Researcher: The target is a type II toxin-antitoxin system VapC family toxin.

Target sequence: MHVDASALTAMLLREPERDEFIDRLTLPGNKTTSAVSVLETIMAVRRALGAGTDALEAVRSILDKAQIEIAPIDESLIDGLADTHLRYGKGSGSPARLNLGDCFSYALAKRAQVPLLYKGDDFSHTDLA

Starting minibinder: SKEFIKKLLKKVLKLILGDSLKDDDDYKKVIEYFIDFVKKLPSKNSKLTKEEFKSIMKKDLGIEVSDKQLDEDGLERFNNVILIINLLK

Modelled complex:
């Protein structure tokens, strides 16, 4: 499965969905996120807990304990990113209204042909719901 | 929380052991064993092999586990739970 920043943030900030997401991370198979989602999670943790928080260490700890690898962002993703933005991006007319980071998470999950682990309404209006 | 950790362990142990344990008290004993086991693990190499899991169950808990009960997905899920418990402390 591919893990969006919204799920990483929910687990680190102990939001109500935390236990459900941890249970899903125990399922067999490869788990990935992206450097974009890592940065988004760092920013969200710093915003919630303050700039003095070691947010990078918190993110690295969850990646290690849940065995989440970094999926590469390279040339093979460009067409998928462009198509994602056209279909689901802000200004597309889609109710998904995916931001920049969401587009990467969607495109990476589609490239790997895996489910997306996420929180909120954005991805619920896509075929990855 | 400690109750969520117990729920995770119980869920995966039921997938592996099925009807080999007859009641909740037997599961409680196995769950408490593995909670203590995790506390003693080094951070490296915390995954159990199939043979290590079977040896622990038989030697320390008196429970025979067959190869049919312990498939690769069940063992992988068990090891995933063991690793993530350290996050939930």
């Amino acid at each position: 499965m591919h893990v969006d920043a919204s799920a990483l943030t929910a687990m680190l900030l102990r939001e109500p969905e935390r236990d459900e997401f941890i249970d899903r991370l125990t399922l067999p198979g490869n788990k990935t996120t992206s450097a974009v989602s890592v940065l988004e999670t760092i920013m969200a943790v710093r915003r919630a807990l303050g700039a003095g928080t070691d947010a990078l260490e918190a993110v690295r700890s969850i990646l290690d304990k849940a065995q989440i690898e970094i999926a590469p962002i390279d040339e093979s993703l460009i067409d998928g990113l462009a198509d994602t933005h056209l279909r689901y991006g802000k200004g597309s007319g889609s109710p998904a209204r995916l931001n920049l980071g969401d587009c990467f998470s969607y495109a990476l999950a589609k490239r790997a042909q895996v489910p997306l682990l996420y929180k909120g309404d954005d991805f619920s209006h896509t075929d990855l719901a | 929380s400690k109750e969520f950790i117990k729920k995770l362990l119980k869920k995966v142990l039921k997938l592996i052991l099925g009807d080999s344990l007859k009641d909740d008290d037997d599961y409680k004993k196995v769950i408490e064993y593995f909670i203590d086991f995790v506390k003693k693990l080094p951070s490296k190499n915390s995954k159990l092999t199939k043979e290590e899991f079977k040896s622990i169950m038989k030697k320390d808990l008196g429970i025979e586990v067959s190869d049919k009960q312990l498939d690769e997905d069940g063992l992988e899920r068990f090891n995933n739970v063991i690793l993530i418990i350290n996050l939930l402390k």

Modeller: Every structure and outcome here is predicted, and none rests on a measurement.

Researcher: If N86Q is the only change to the starting binder, does binding stay the same?

Modeller: No, it is predicted to increase, so this design becomes the incumbent. N86, in the binder's helix 4, rests against target K65. Glutamine keeps that contact and adds a hydrogen bond, plausibly through its longer reach. Elsewhere, binder N45 gains a hydrogen bond to target D64, and binder L87 meets target S61.

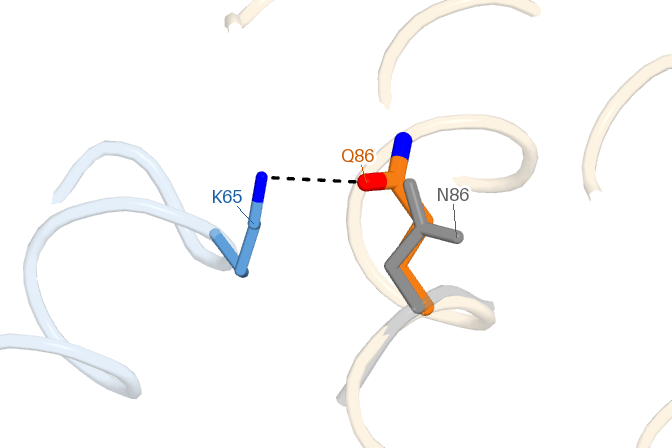
N86Q beside target K65, with the old side chain gray, the new one orange and target residues blue. Only one of the repeated predictions is pictured each time, with dashes for its possible hydrogen bonds; a bond that most other predictions lack is treated as absent in the text.

Researcher: Does the F4H design outperform the incumbent?

Modeller: No, it is predicted to underperform. F4, in helix 1, lies against target D19 and I22. Histidine stays there and hydrogen-bonds to target D19 and D23, but binder R77 loses its salt bridge to D23 and its contacts with target T26. The new bonds may displace a more valuable arrangement.

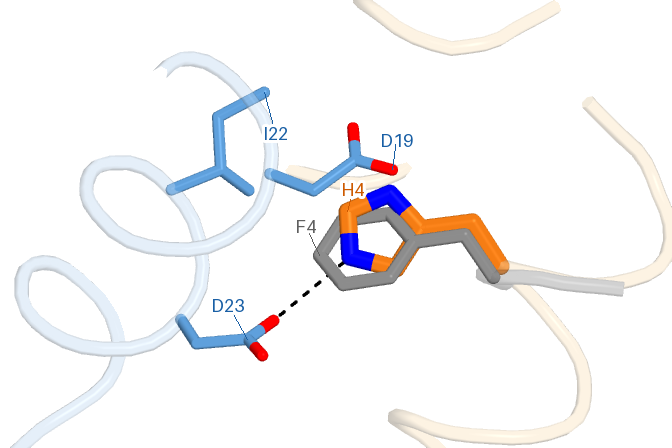
F4H with target D19, I22 and D23.

Researcher: How does N45D stack up against the incumbent?

Modeller: Roughly level in predicted binding, so N45 stays. This loop residue trades its hydrogen bond to target D64 for a negative charge near that acid. Like charges repel, but the loop may be exposed or flexible enough to tolerate it.

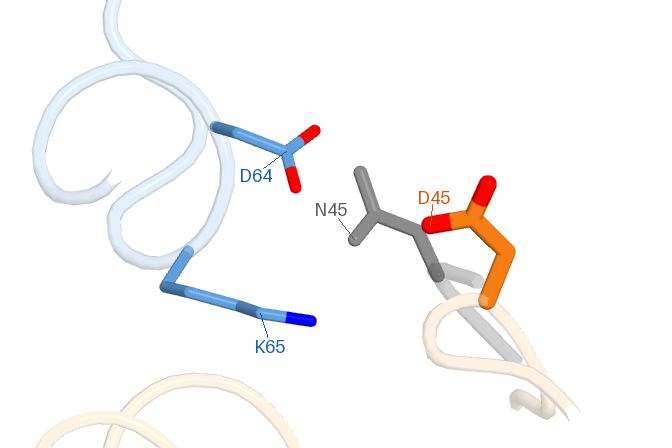
N45D with target D64 and K65.

Researcher: Is binding lost or gained with K11Y+V81W+L83K+L88W?

Modeller: Predicted binding declines sharply, and the binder sits differently. In helix 1, position 11 gives up its salt bridge to target D23 and lands by target G50, G52 and T53. In helix 4, position 81 leaves target T26 and only grazes L49, position 83 moves from target K65 and Q67 to L13 and R14, and position 88 shifts from target I22 to L12, S61 and I62. The added bulk may not fit the original site, but no single edit can be blamed.

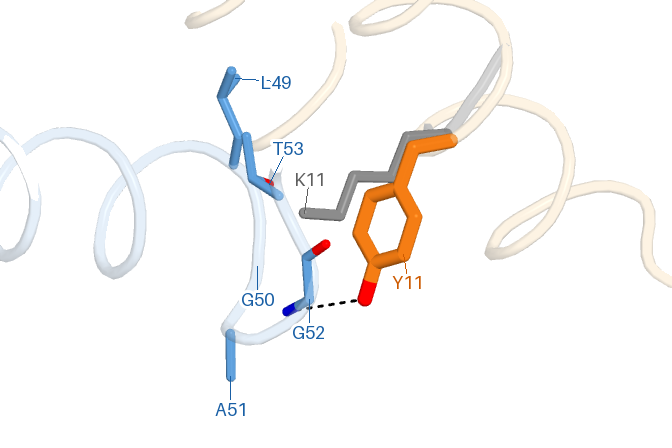
K11Y near target G50, G52 and T53, with the old binder laid onto the new pose.

Researcher: After S1D, how well does the binder bind?

Modeller: Better than before, by prediction, and S1D joins N86Q in the incumbent. The serine at the binder's N-terminus has no lasting contact, whereas aspartate forms salt bridges with target R14 and R18. An acid appears to suit this positively charged patch.

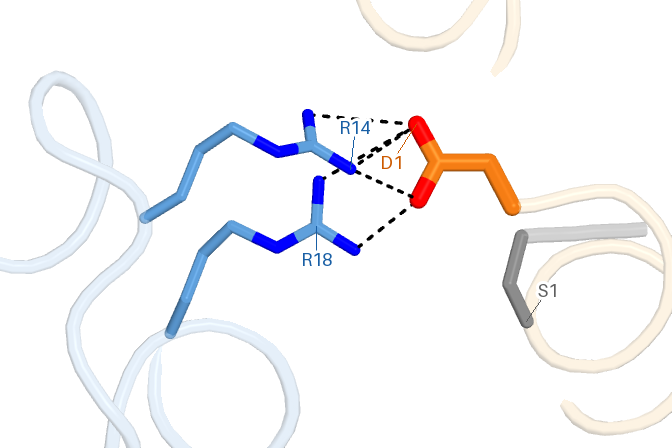
S1D with target R14 and R18.

Researcher: If D1S+K47E+E76S+I84L is all that differs from the incumbent, does binding hold steady?

Modeller: No, it is expected to decrease greatly. Reverting position 1 removes the salt bridges to target R14 and R18. In helix 4, S76 loses the hydrogen bond to the target's G29 backbone and hardly reaches P28. Loop residue 47 still bonds to target Q67, though binder N80 no longer does. L84 keeps target I22 and A66 and adds L25 and T26, yet that does not rescue the design. Undoing S1D probably explains part of the drop.

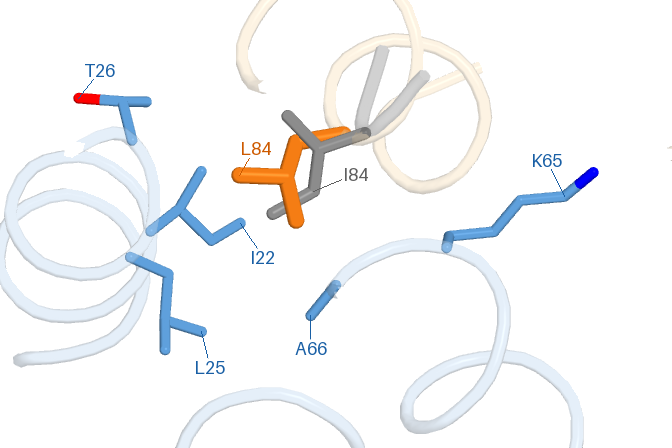
I84L with target I22, L25, T26 and A66.

Researcher: Does F4Y+K11R+D73T+I84M outperform the incumbent?

Modeller: No, its modelled binding is far weaker. Binder R11 still pairs with target D23, T73 still touches target P28, and M84 keeps target I22 and A66. Y4 adds hydrogen bonds to the target's D19 backbone and D23, while binder L8 loses D23 and binder R77 loses its bonds to D23 and T26. The echo of F4H suggests that a polar group at position 4 competes with R77, although this design cannot isolate that.

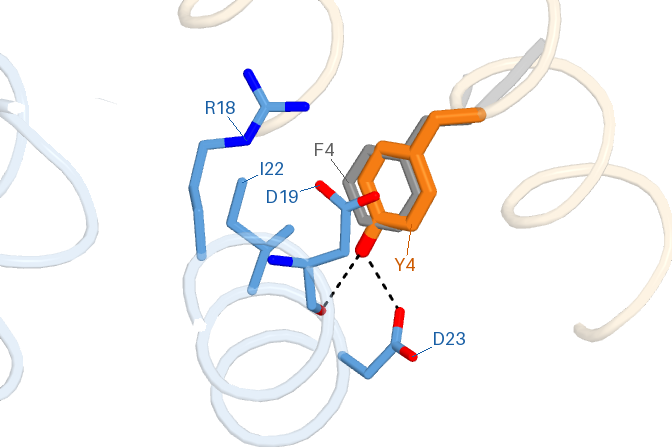
F4Y with target D19, I22 and D23.

Researcher: Where does R77F stand against the incumbent?

Modeller: Behind it in predicted binding. R77, in helix 4, makes a salt bridge with target D23, hydrogen-bonds to T26 and lies along T26, L27 and P28. Phenylalanine keeps only the packing against T26 and P28, which suggests that arginine's charged, hydrogen-bonding tip matters here.

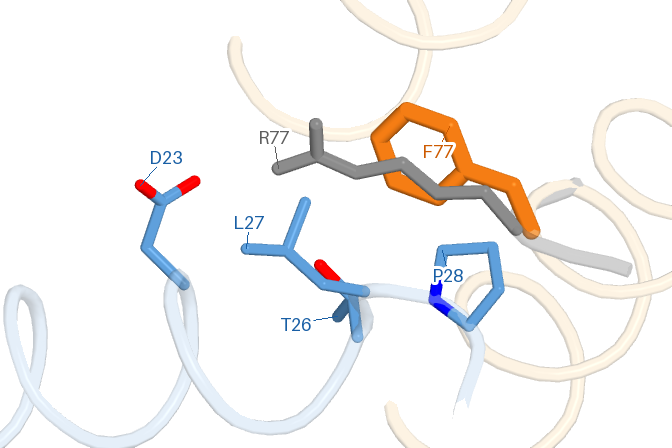
R77F with target D23, T26, L27 and P28.

Researcher: Is binding lost or gained with E76D?

Modeller: Computed binding declines. Binder E76 leans on target P28 and hydrogen-bonds to the G29 backbone. Aspartate has the same charge but is one carbon shorter and scarcely meets either residue, so the likely problem is fit.

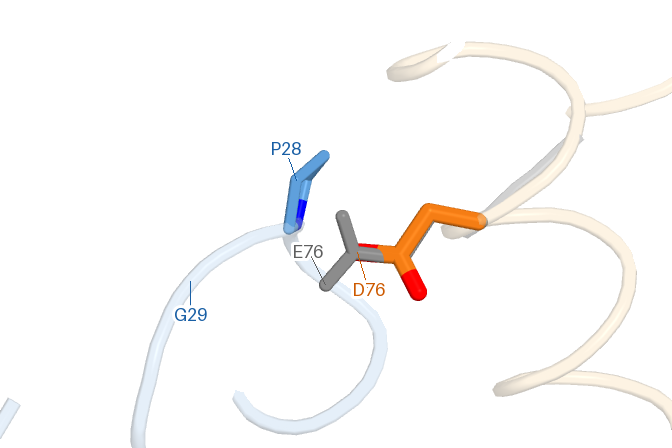
E76D with target P28 and G29.

Researcher: How well does the binder bind after D1N+N45S+K47A+N80D?

Modeller: Much less well, by prediction, and its placement is too uncertain to describe new contacts. In the incumbent, binder D1 pairs with target R14 and R18, binder N45 bonds to target D64, and binder K47 to target Q67. N80, in helix 4, bonds to Q67 and the target backbone at T26 and L27. Aspartate lacks asparagine's hydrogen-bond donor, which could matter there, but the edits' effects cannot be separated.

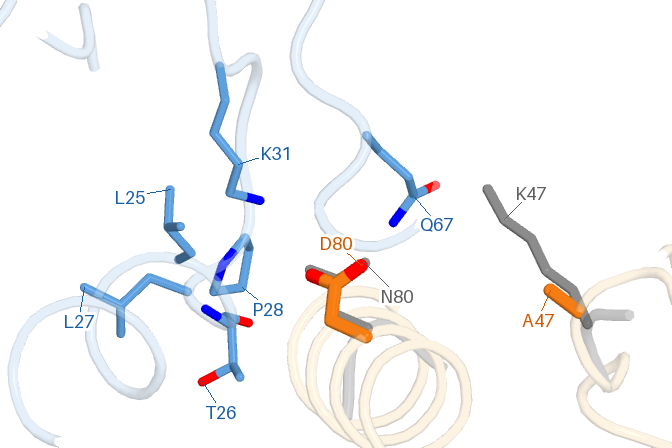
N80D and K47A near target T26, L27 and Q67, with the variant laid onto the earlier design's pose.

Researcher: With V30I+V81T+I85V+L87Y as the only difference, does binding remain the same?

Modeller: No, it is predicted to increase, and all four edits enter the incumbent. Y87, in helix 4, covers target S61, I62 and K65 as leucine did, while T81 only brushes target T26, which valine rested on. Positions 30, in helix 2, and 85, in helix 4, make no consistent target contact before or after. The binder's S43 backbone gains a hydrogen bond to target K65, and binder N45 gains one to the target's D64 backbone. The aromatic ring or altered packing within the binder could help, but neither is tested alone.

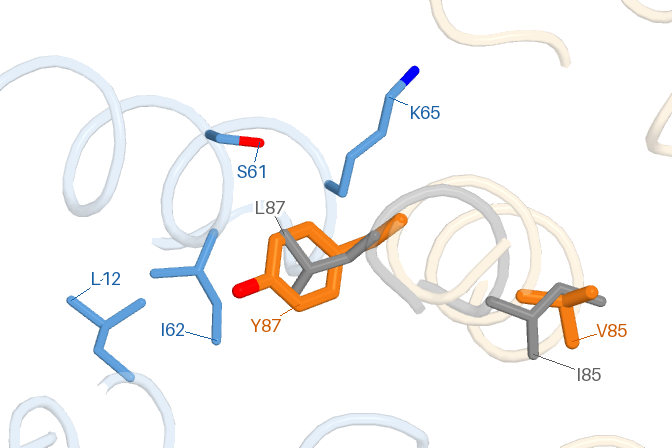
L87Y and I85V with target L12, S61, I62 and K65.

Researcher: On this new background, does N45D outperform the incumbent?

Modeller: No, they are predicted to perform alike. Binder N45 now hydrogen-bonds to target D64 and K65, whereas aspartate holds no stable contact. Those bonds apparently add little.

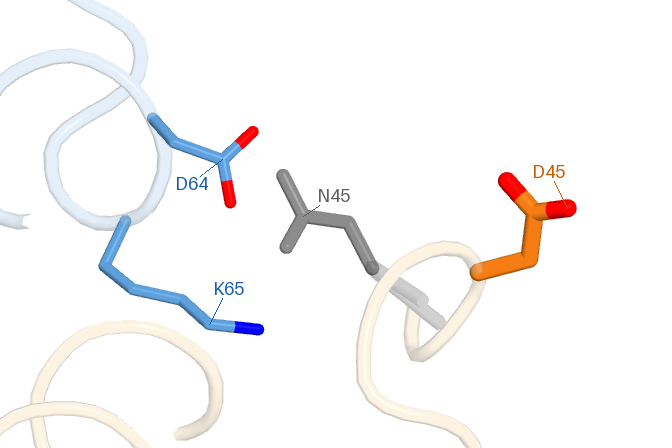
N45D on the updated binder, with target D64 and K65.

Researcher: How does N45Q compare with the incumbent?

Modeller: About level in modelled binding, so N45 remains. Glutamine keeps the amide on a longer side chain, yet also lets go of target D64 and K65. Water may satisfy these polar groups about as well as they satisfy each other.

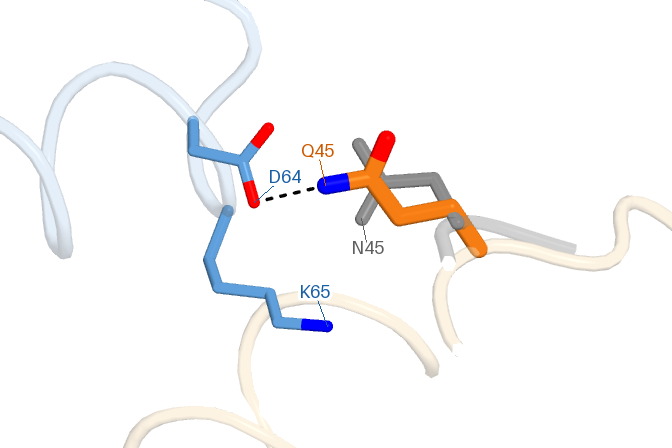
N45Q with target D64 and K65.

Researcher: Is binding lost or gained with F4L?

Modeller: Neither: predicted binding is preserved, and F4 stays. Leucine sits against target D19 and I22 just as phenylalanine does. Taken with histidine and tyrosine, this suggests the position prefers a nonpolar side chain and needs no ring.

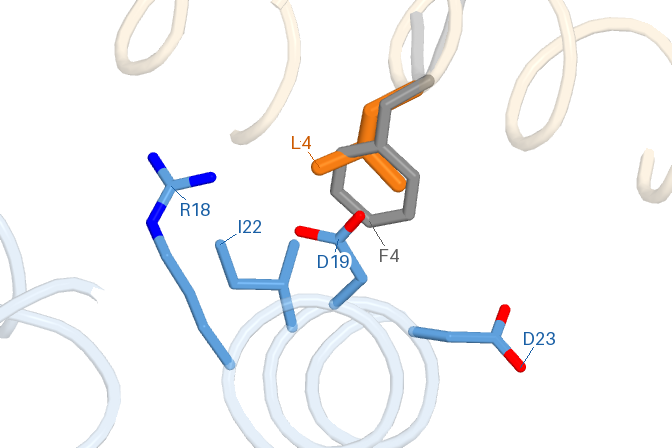
F4L with target D19, I22 and D23.

Researcher: After K11M, how well does it bind?

Modeller: About as well as before, by prediction, and the edit is not kept. Binder K11 forms a salt bridge with target D23, which methionine only skims. Lysine's pairing thus seems dispensable, perhaps because binder R77 engages the same acid.

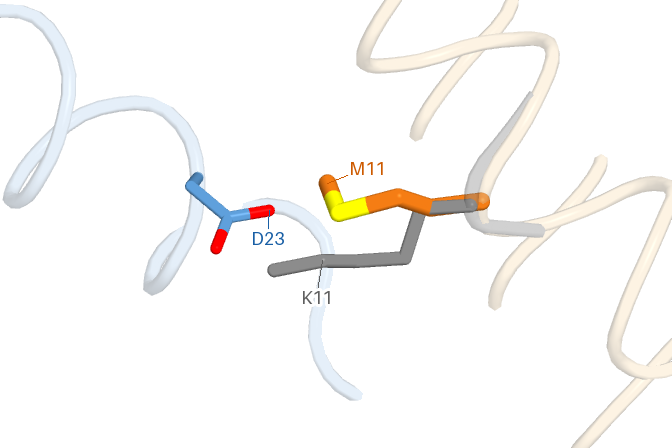
K11M with target D23.

Researcher: If E76S is the only change, does binding stay the same?

Modeller: Yes, it is expected to stay about the same, and E76 is retained. Serine loses the hydrogen bond to the target's G29 backbone but here still rests on P28. Aspartate largely lost both and fared worse, so P28 may be the contact that counts, though the backgrounds differ.

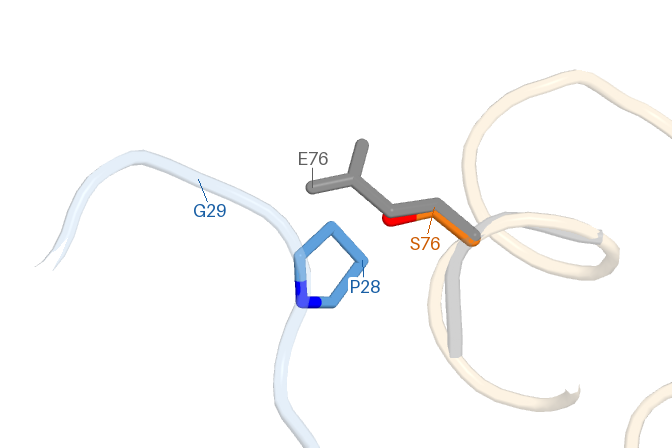
E76S with target P28 and G29.

Researcher: Which design is best overall?

Modeller: The one carrying S1D+V30I+V81T+I85V+N86Q+L87Y. Its predicted binding is far better than the starting binder's, and its interface is modelled with confidence.

Final sequence: DKEFIKKLLKKVLKLILGDSLKDDDDYKKIIEYFIDFVKKLPSKNSKLTKEEFKSIMKKDLGIEVSDKQLDEDGLERFNNTILIVQYLK

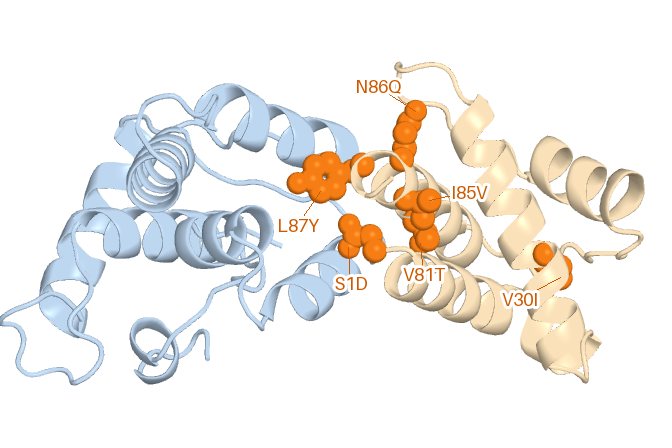
The final complex, with the target pale blue, the binder pale orange and side chains that differ from the start as orange spheres.

Researcher: What does this target want from a binder?

Modeller: The predictions favor an interface carried by helix 4, with support from helix 1 and the N-terminus. Single edits argue for an acid at binder position 1 facing target R14 and R18, arginine at 77 for target D23 and T26, and glutamine at 86 for target K65. They also favor a nonpolar residue at 4 against target D19 and I22, and a residue at 76 that stays on target P28.

Less directly, they support asparagine at 80 for the target's T26 and L27 backbone, a hydrophobic residue at 84 against target I22 and A66, and tyrosine or leucine at 87 over target I62. Binder positions 11 and 45 tolerate the single edits tried. The predictions discourage polar rings at 4, phenylalanine at 77, aspartate at 76, and edit sets that add several bulky residues or replace several polar anchors at once.